Biochemist: What is the target here, and what does the binder start from? The target is the SbsA Ig-like domain-containing protein from a Poribacteria bacterium, possibly one domain of it. Residues are numbered sequentially along each chain shown, so the nanobody follows no antibody scheme.
Target sequence: MAGSPVRRWARAAPGVALAALISVLHVGCDGDSDGVDLGDVTPPSVLATSPMAGDEAGPDVRLTVVFDEDVDSGSAADGISLIGVAGSVAYDAPTRTAAFEPDEPLDPGAYTLSIRSVRDLAGNVMVGAVTVSFVVR
Starting nanobody sequence: QVKLQESGGGLVQPGGSLRLSCASSVPLLSLNNMGWYRQAPGKQRELVAGISYYGRTLYADSVKGRFTISRDDAKNTVFLQMNSLTTEDTAVYYCNAQLLRGNSLLFYWGQGTQVTVSS

Backbone model:
């Protein structure tokens, strides 16, 4: 493919601050056009979490974040935290799922999972930060 | 307030197909992501399929190749086409919508629709 994929206008997801607009359209097809890629210019988004906002969980809860596309594993490890809690992050690309594993079972209380600055493999950074608050009993 | 209503569940024989629908009280373009979850008796609710605002999709391994999530923004409706059903697919299926308010991710659920796969 002597390719240039078709650019597509990106639209920010509802509820996020509109970042600078980037006029890029893309493709991975049997192409054409004025020689411009191509790239994926839409940022990754959080498709699901466990727990969800307002859930109650046990002290051994598994904390997961599912993205709508594959993401850079290092950025997920750096960007996903449970505020005030030591732990580690593992990312599974086939399921697009990052897991935060606390070093110790969680004490009863309120917790906030924070996801920020995660980027896709093309380098687009998620728009804003995402937090999910839940309770351990 | 986002309200979601599922329909299309029912009794079906193994190998059969069903199409679930989830009607939203608000435009889908005003929501971040949509998904289908299911919960079988005695089991935890699990993600079956998700579709993002940007149209990207993800499926649980157990349903890949058999289920297809889609959205119709004009009808404010998300669909789950379920083919090649097995008894392991028996569950209550729930529609889910996500809305990011500031940094807080909010979750909205439908009432659920029963899918029963039985000979």
């Amino acid at each position: 493919m002597a390719g240039s994929p078709v650019r597509r206008w990106a639209r920010a997801a509802p509820g996020v601050a509109l970042a600078a607009l980037i006029s890029v359209l893309h493709v991975g097809c049997d192409g054409d056009s004025d020689g411009v890629d191509l790239g994926d210019v839409t940022p990754p988004s959080v498709l699901a979490t466990s727990p969800m906002a307002g859930d109650e969980a046990g002290p051994d809860v598994r904390l997961t974040v599912v993205f709508d596309e594959d993401v850079d594993s290092g950025s997920a490890a750096d960007g996903i935290s449970l505020i005030g809690v030591a732990g580690s992050v593992a990312y599974d690309a086939p399921t697009r799922t990052a897991a935060f594993e606390p070093d110790e079972p969680l004490d009863p209380g309120a917790y906030t999972l924070s996801i920020r600055s995660v980027r896709d493999l093309a380098g687009n950074v998620m728009v804003g930060a995402v937090t999910v608050s839940f309770v351990v009993r | 307030q986002v309200k979601l209503q599922e329909s299309g569940g029912g009794l079906v024989q193994p190998g059969g197909s069903l199409r679930l629908s989830c009607a939203s009280s608000v435009p889908l373009l005003s929501l971040n992501n949509m998904g289908w979850y299911r919960q079988a008796p005695g089991k935890q609710r699990e993600l079956v399929a998700g579709i993002s605002y940007y149209g990207r999709t993800l499926y649980a391994d157990s349903v890949k190749g058999r289920f297809t999530i889609s959205r119709d923004d004009a009808k404010n409706t998300v669909f789950l086409q379920m083919n090649s059903l097995t008894t392991e697919d028996t569950a209550v299926y729930y529609c889910n919508a996500q809305l990011l308010r500031g940094n807080s991710l909010l979750f909205y659920w439908g009432q659920g629709t029963q899918v029963t796969v039985s000979s």

Structural biologist: The site is mostly exposed strand. Leu47, Val66, Val130 and Val132 offer greasy surface, and nearby loops add Thr42, Pro43, Met52 and the acidic Asp68 and Glu69. Structures and rankings alike are computed, not measured: each binding change reflects how a structure prediction model scores that variant's interface.

Biochemist: The first step pairs two CDR2 swaps, Tyr54 to His and Thr57 to Phe. In the starting binder, Tyr54 packs on target Thr42 and Pro43, while Thr57 uses its backbone to hydrogen-bond Arg96. How does the pair fare?

Structural biologist: It ranks far lower, so the starting binder remains the parent sequence. His54 keeps Thr42 and hydrogen-bonds the backbone of Pro43. Phe57 keeps the Arg96 bond and packs on Ser4, Val6 and Trp9, but the pose shifts. These contacts don't explain the drop, and the two swaps can't be separated.

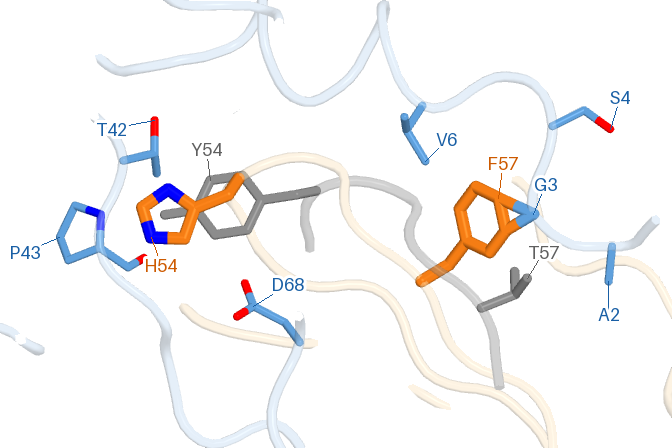
Tyr54 to His and Thr57 to Phe near target Ser4, Val6, Thr42 and Pro43, with old side chains gray, new ones orange and the target's residues blue. In every panel, a dashed line is a polar contact in that particular model; the text goes by what most predictions agree on, which may be fewer bonds.

Biochemist: Next come Tyr53 to Asn in CDR2 and Ser104 to Gln in CDR3. Tyr53 hydrogen-bonds target Arg11 and packs along Arg11 to Pro14; Ser104 only grazes Thr131.

Structural biologist: Together they are computed to be favorable, and both enter the parent sequence. Asn53 has no steady target contact, Gln104 lightly meets Thr131 and Ser133, and the pose shifts. The inference is that Tyr53's contacts with that stretch are dispensable, though neither swap can claim the gain alone.

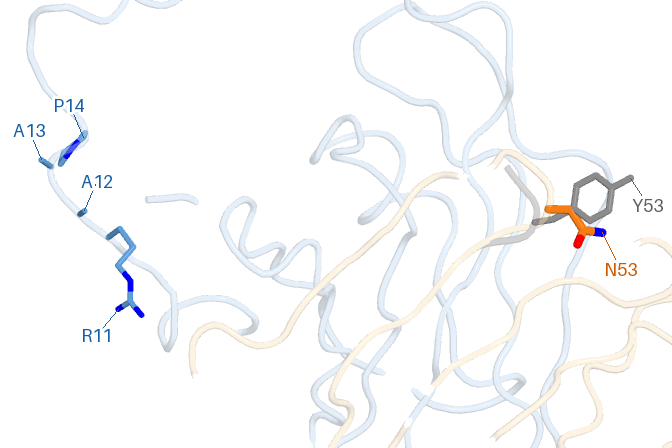
Tyr53 to Asn, with target Arg11, Ala12, Ala13 and Pro14.

Biochemist: What about Arg56 to Ile, also in CDR2? Arg56 forms salt bridges with target Asp40, Asp68 and Glu69, and its side chain hydrogen-bonds Thr42 and the backbone of Thr42 and Pro43.

Structural biologist: That swap is predicted to be very harmful, and Arg56 stays. The model finds no placement for the variant that it trusts, so there are no new contacts to read. A likely reason is charge: isoleucine has none to offer the acidic cluster.

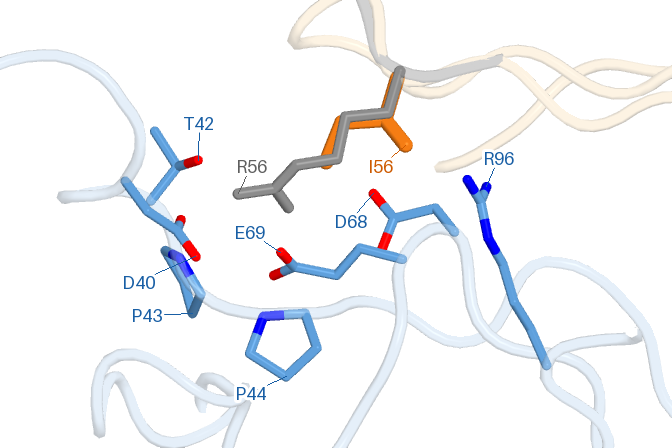
Arg56 to Ile, the variant laid onto the earlier design's pose, near target Asp40, Asp68 and Glu69.

Biochemist: Leu58, near the end of CDR2, packs on target Leu47 and Arg96. The next step shortens it to Ala.

Structural biologist: The variant ranks lower, and the parent sequence keeps Leu58. Ala58 makes only slight contact with Leu47, Val66 and Phe67. Its small side chain probably covers too little of this greasy patch.

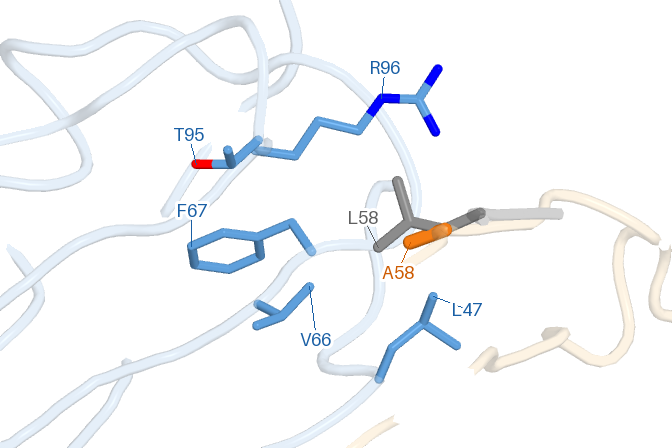
Leu58 to Ala, with target Leu47, Val66, Phe67 and Arg96.

Biochemist: In CDR1, Asn32 starts out hydrogen-bonded to the backbone of target Pro14, but in the current parent sequence it has no steady contact. The swap is Asn32 to Leu.

Structural biologist: It is predicted to be helpful, and Leu32 is carried forward. The new side chain packs on Val46, the pose shifts, and binder Tyr54 now also packs on Ser45. Putting a greasy side chain against a valine plausibly accounts for the gain.

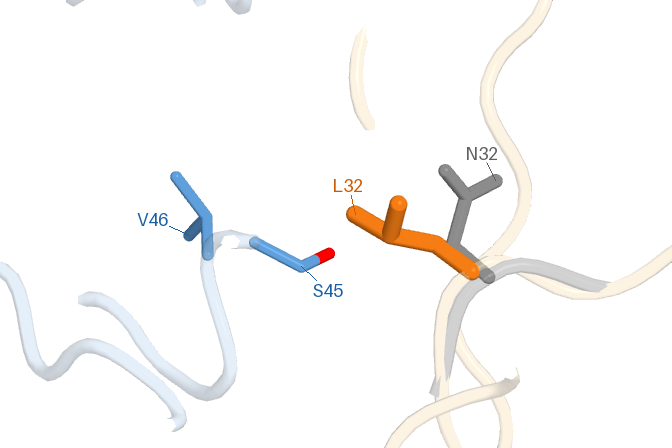
Asn32 to Leu, the old binder laid onto the new pose, with target Ser45 and Val46.

Biochemist: Now two swaps at once: Gly50 to Leu in CDR2 and Asn103 to Phe in CDR3. Gly50 just grazes target Leu47. Asn103 packs on Ala129 and hydrogen-bonds Thr131 through its backbone.

Structural biologist: The pair is computed to be strongly unfavorable, leaving the parent sequence as it was. Phe103 keeps all of Asn103's contacts and Leu50 packs on Leu47, yet the pose shifts and Tyr54 loses Ser45. Bulk at position 50 may disturb the fit, but this step can't isolate it.

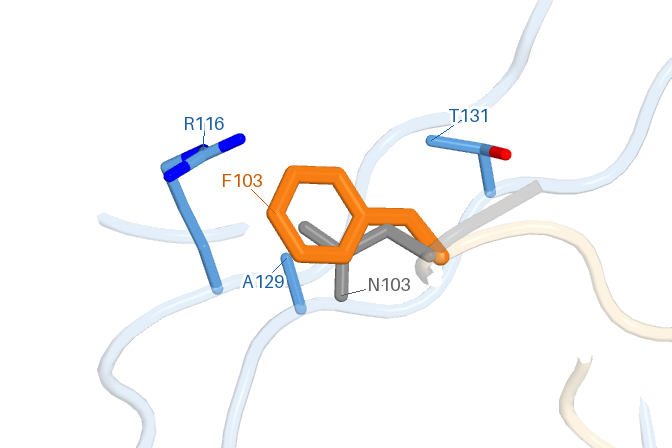
Asn103 to Phe, with target Arg116, Ala129 and Thr131.

Biochemist: Tyr54 returns, this time alone, as Tyr54 to Met. It now packs on target Thr42, Pro43 and Ser45.

Structural biologist: Met54 ranks far lower, so the tyrosine stays. It still packs on Thr42 and Pro43 but loses Ser45, and the pose shifts. Perhaps the position favors an aromatic ring, which methionine lacks.

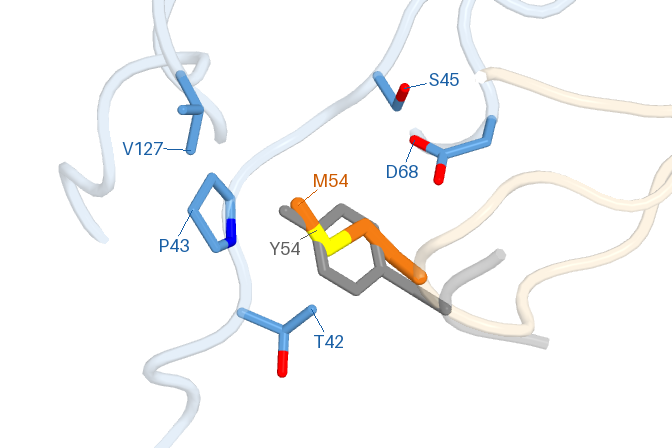
Tyr54 to Met, with target Thr42, Pro43 and Ser45.

Biochemist: How particular is position 32? The swap is Leu32 to Ile, where Leu32 packs on target Val46.

Structural biologist: This one is predicted to be harmful, and Leu32 is retained. Ile32 only skims Ser45 and Val46, and the pose shifts. The two side chains are equally greasy but branch differently, so shape probably matters here too.

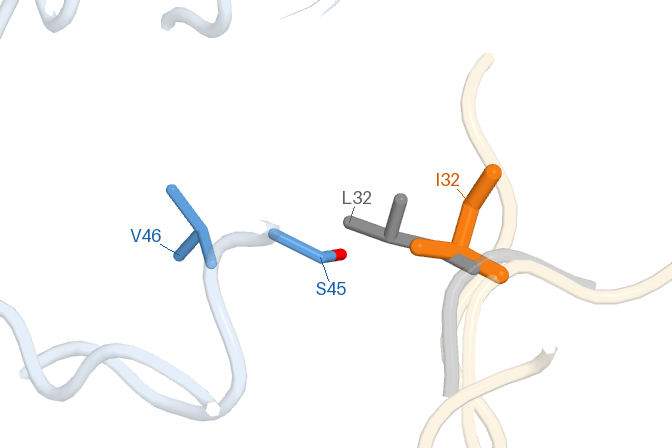
Leu32 to Ile, with target Ser45 and Val46.

Biochemist: Asn53, in CDR2, has only a light touch on target Ser45. What does Asn53 to Pro do?

Structural biologist: It is computed to be strongly unfavorable; Asn53 remains. Pro53 has the same light touch. Elsewhere, the side chains of Asn33 and Gln98 gain hydrogen bonds to Ser45 and to the backbone of Val46, while Tyr54 loses Ser45 as the pose shifts. Proline's stiff backbone may suit this loop poorly.

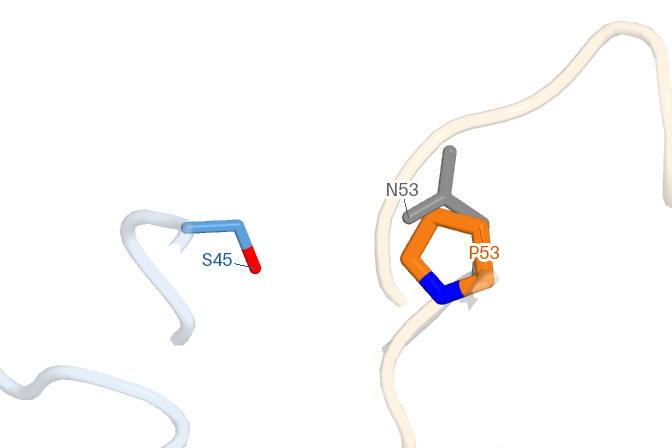
Asn53 to Pro, with target Ser45.

Biochemist: The next step joins Tyr54 to Pro with Leu100 to Asp in CDR3. Tyr54 packs on target Thr42, Pro43 and Ser45, and Leu100 on Val130.

Structural biologist: The double variant ranks far lower and is not kept. It yields no reliable pose, so neither new residue's contacts can be described. A negative charge facing Val130 is a plausible problem, but losing the tyrosine could matter as much.

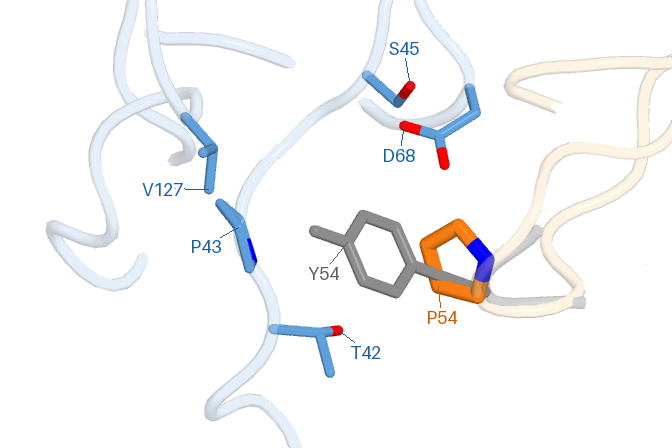
Tyr54 to Pro, the variant laid onto the earlier design's pose, with target Thr42, Pro43 and Ser45.

Biochemist: Then take Leu100 by itself, swapped to Arg. The leucine's contact is still its packing on target Val130.

Structural biologist: Arg100 is predicted to be very harmful, so Leu100 holds its place. The arginine side chain hydrogen-bonds the backbone of Val127, but the packing on Val130 is gone and the pose shifts. Most likely, a charged side chain is a poor substitute for a greasy one beside valine.

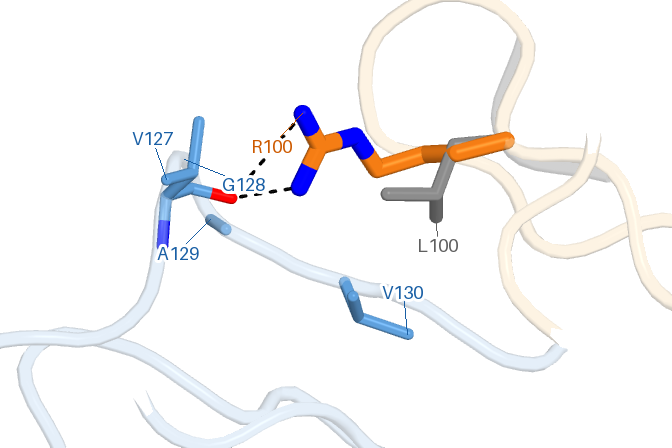
Leu100 to Arg, the old binder laid onto the new pose, with target Val127, Ala129 and Val130.

Biochemist: At the start of CDR3, the side chain of Gln98 hydrogen-bonds the backbone of target Leu47. The swap is Gln98 to Gly.

Structural biologist: Gly98 ranks higher and joins the parent sequence. It has no steady target contact, and Phe107 loses its packing on Ala53. The listed contacts show only losses, so they don't explain the gain; they suggest only that the glutamine's hydrogen bond isn't essential.

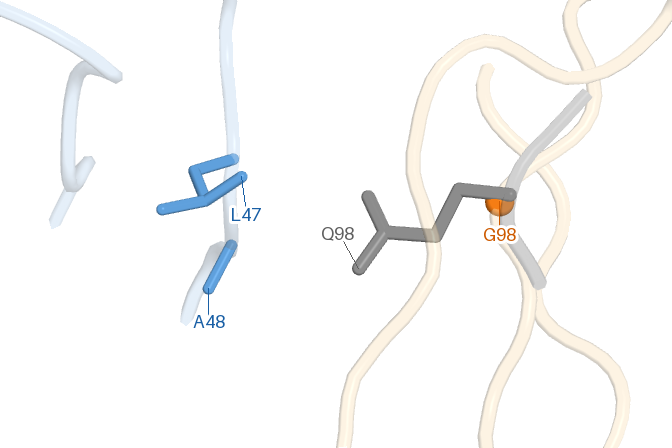
Gln98 to Gly, with target Leu47 and Ala48.

Biochemist: Gly50 is now changed alone, to Thr. The glycine barely reaches target Leu47.

Structural biologist: The swap is computed to be unfavorable, and Gly50 stays. Thr50 packs on Leu47, so extra contact doesn't bring a better ranking. Any added side chain may be unwelcome in this spot, though the contacts alone don't show why.

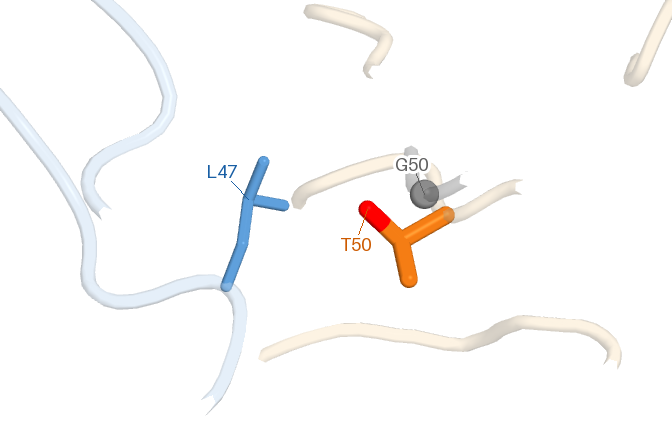
Gly50 to Thr, with target Leu47.

Biochemist: Two CDR2 neighbors change next: Asn53 to Lys and Tyr54 to His. Asn53 lightly touches target Ser45; Tyr54 packs on Thr42, Pro43 and Ser45.

Structural biologist: The pair is predicted to be harmless, ranking about level with the parent sequence, which is left unchanged. Lys53 has no steady contact and His54 packs only on Thr42. Histidine is still aromatic, which may help it stand in for tyrosine, but offsetting effects can't be excluded.

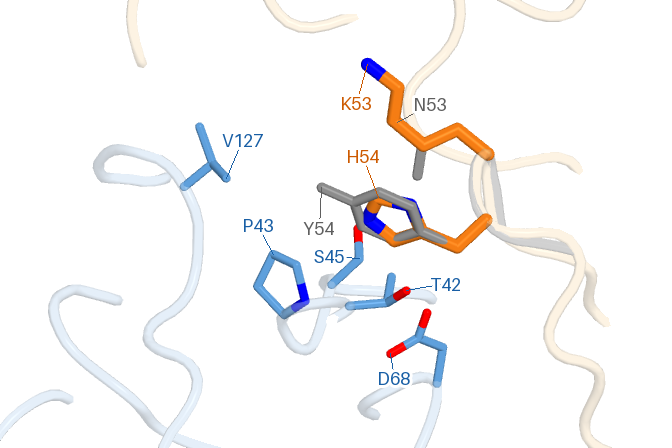
Tyr54 to His and Asn53 to Lys, with target Thr42, Pro43 and Ser45.

Biochemist: What happens with Asn33 to Met in CDR1 plus Gly50 to Val? The Asn33 side chain hydrogen-bonds the backbone of target Val46 and Leu47 and packs on Leu47; Gly50 only grazes Leu47.

Structural biologist: Together they rank far lower, and neither is adopted. No dependable pose emerges, so the new contacts are unknown. Methionine can't replace asparagine's polar hydrogen bonding, a likely part of the loss, but Val50 may share the blame.

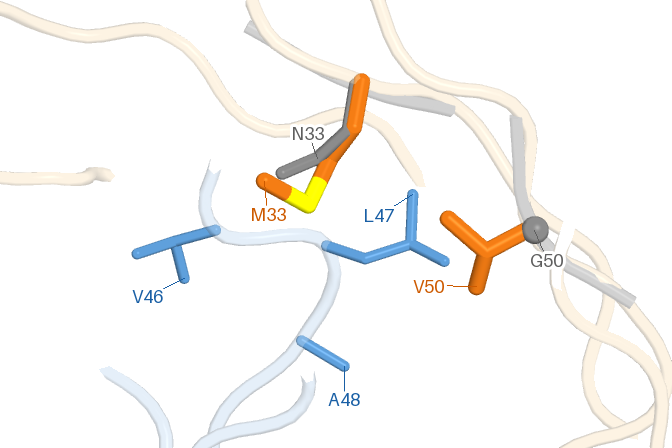
Asn33 to Met and Gly50 to Val, the variant laid onto the earlier design's pose, with target Val46 and Leu47.

Biochemist: Leu58 to Tyr comes with Asn103 to Tyr. Leu58 packs on target Leu47 and Arg96; Asn103 packs on Ala129 and bonds Thr131 through its backbone.

Structural biologist: No real change is computed, so the swaps are predicted to be harmless but aren't carried forward. Tyr58 packs on Leu47 and Val66 instead, and Tyr103 keeps every contact of Asn103. A large aromatic side chain can apparently cover the patch that alanine leaves thinly covered.

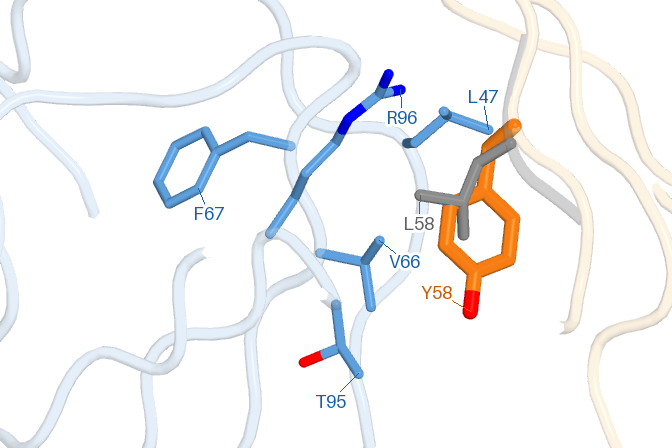
Leu58 to Tyr, with target Leu47, Val66 and Arg96.

Biochemist: And Gly50 to Ser with Leu105 to Tyr? Leu105, in CDR3, packs on target Val130 and Val132 and shares a backbone hydrogen bond with Thr131. Gly50 again just brushes Leu47.

Structural biologist: This pair is computed to be strongly unfavorable, and the parent sequence stands. The model settles on no trustworthy pose. Tyrosine's larger, more polar side chain may fit poorly between the valines, but Ser50 changes too, so the cause stays open.

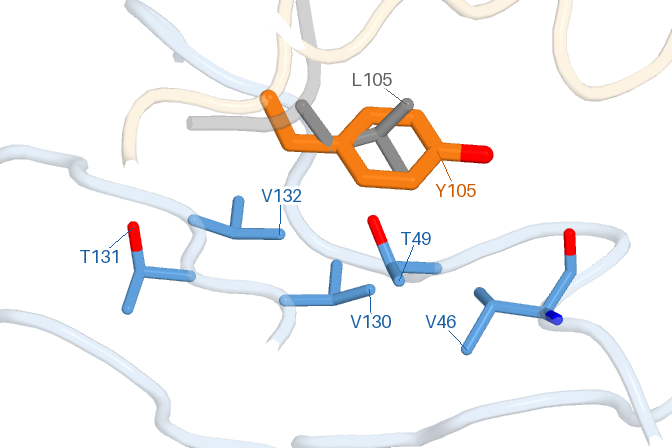
Leu105 to Tyr, the variant laid onto the earlier design's pose, with target Val130, Thr131 and Val132.

Biochemist: Which sequence is the overall best, then?

Structural biologist: It is the parent sequence reached with Gln98 to Gly, which also carries Asn32 to Leu, Tyr53 to Asn and Ser104 to Gln. It ranks far higher than the starting binder, with a confidently predicted interface, though whether it really binds is unknown.
Final nanobody sequence: QVKLQESGGGLVQPGGSLRLSCASSVPLLSLLNMGWYRQAPGKQRELVAGISNYGRTLYADSVKGRFTISRDDAKNTVFLQMNSLTTEDTAVYYCNAGLLRGNQLLFYWGQGTQVTVSS

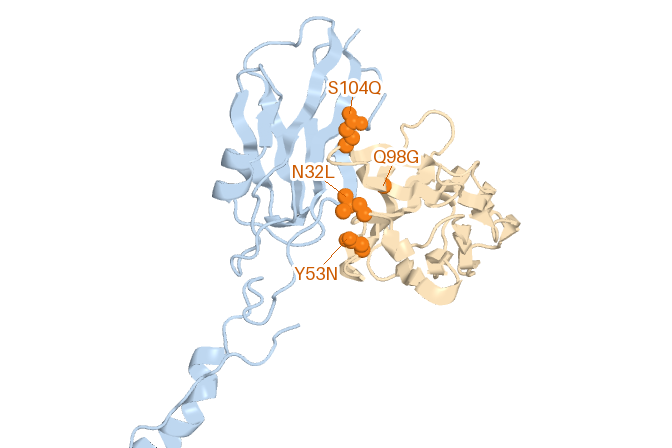
The whole final complex, target pale blue and binder pale orange, with the side chains that differ from the start as orange spheres.

Biochemist: So what does this target want from a binder?

Structural biologist: The predictions favor a positive charge at position 56, facing Asp40, Asp68 and Glu69. They favor greasy side chains at 32 and 100, with leucine better than isoleucine at 32, and a large one at 58, where leucine or probably tyrosine serves but alanine falls short. Position 54 seems to prefer an aromatic residue: methionine alone does badly, while histidine has mixed results, always alongside another swap.

Biochemist: And what should a designer leave alone or avoid?

Structural biologist: Keep glycine at 50: threonine alone ranks lower, and the leucine, valine and serine variants all do badly, though each has a partner swap. Avoid proline at 53, where steady contact seems unnecessary, and charge at 100. Glycine is favored over glutamine at 98. Keeping Asn33 and Leu105 is sensible but less certain, since each is tested only in a pair. Position 103 appears tolerant, as its contacts survive both aromatic swaps. Above all, added contacts don't guarantee a better predicted interface.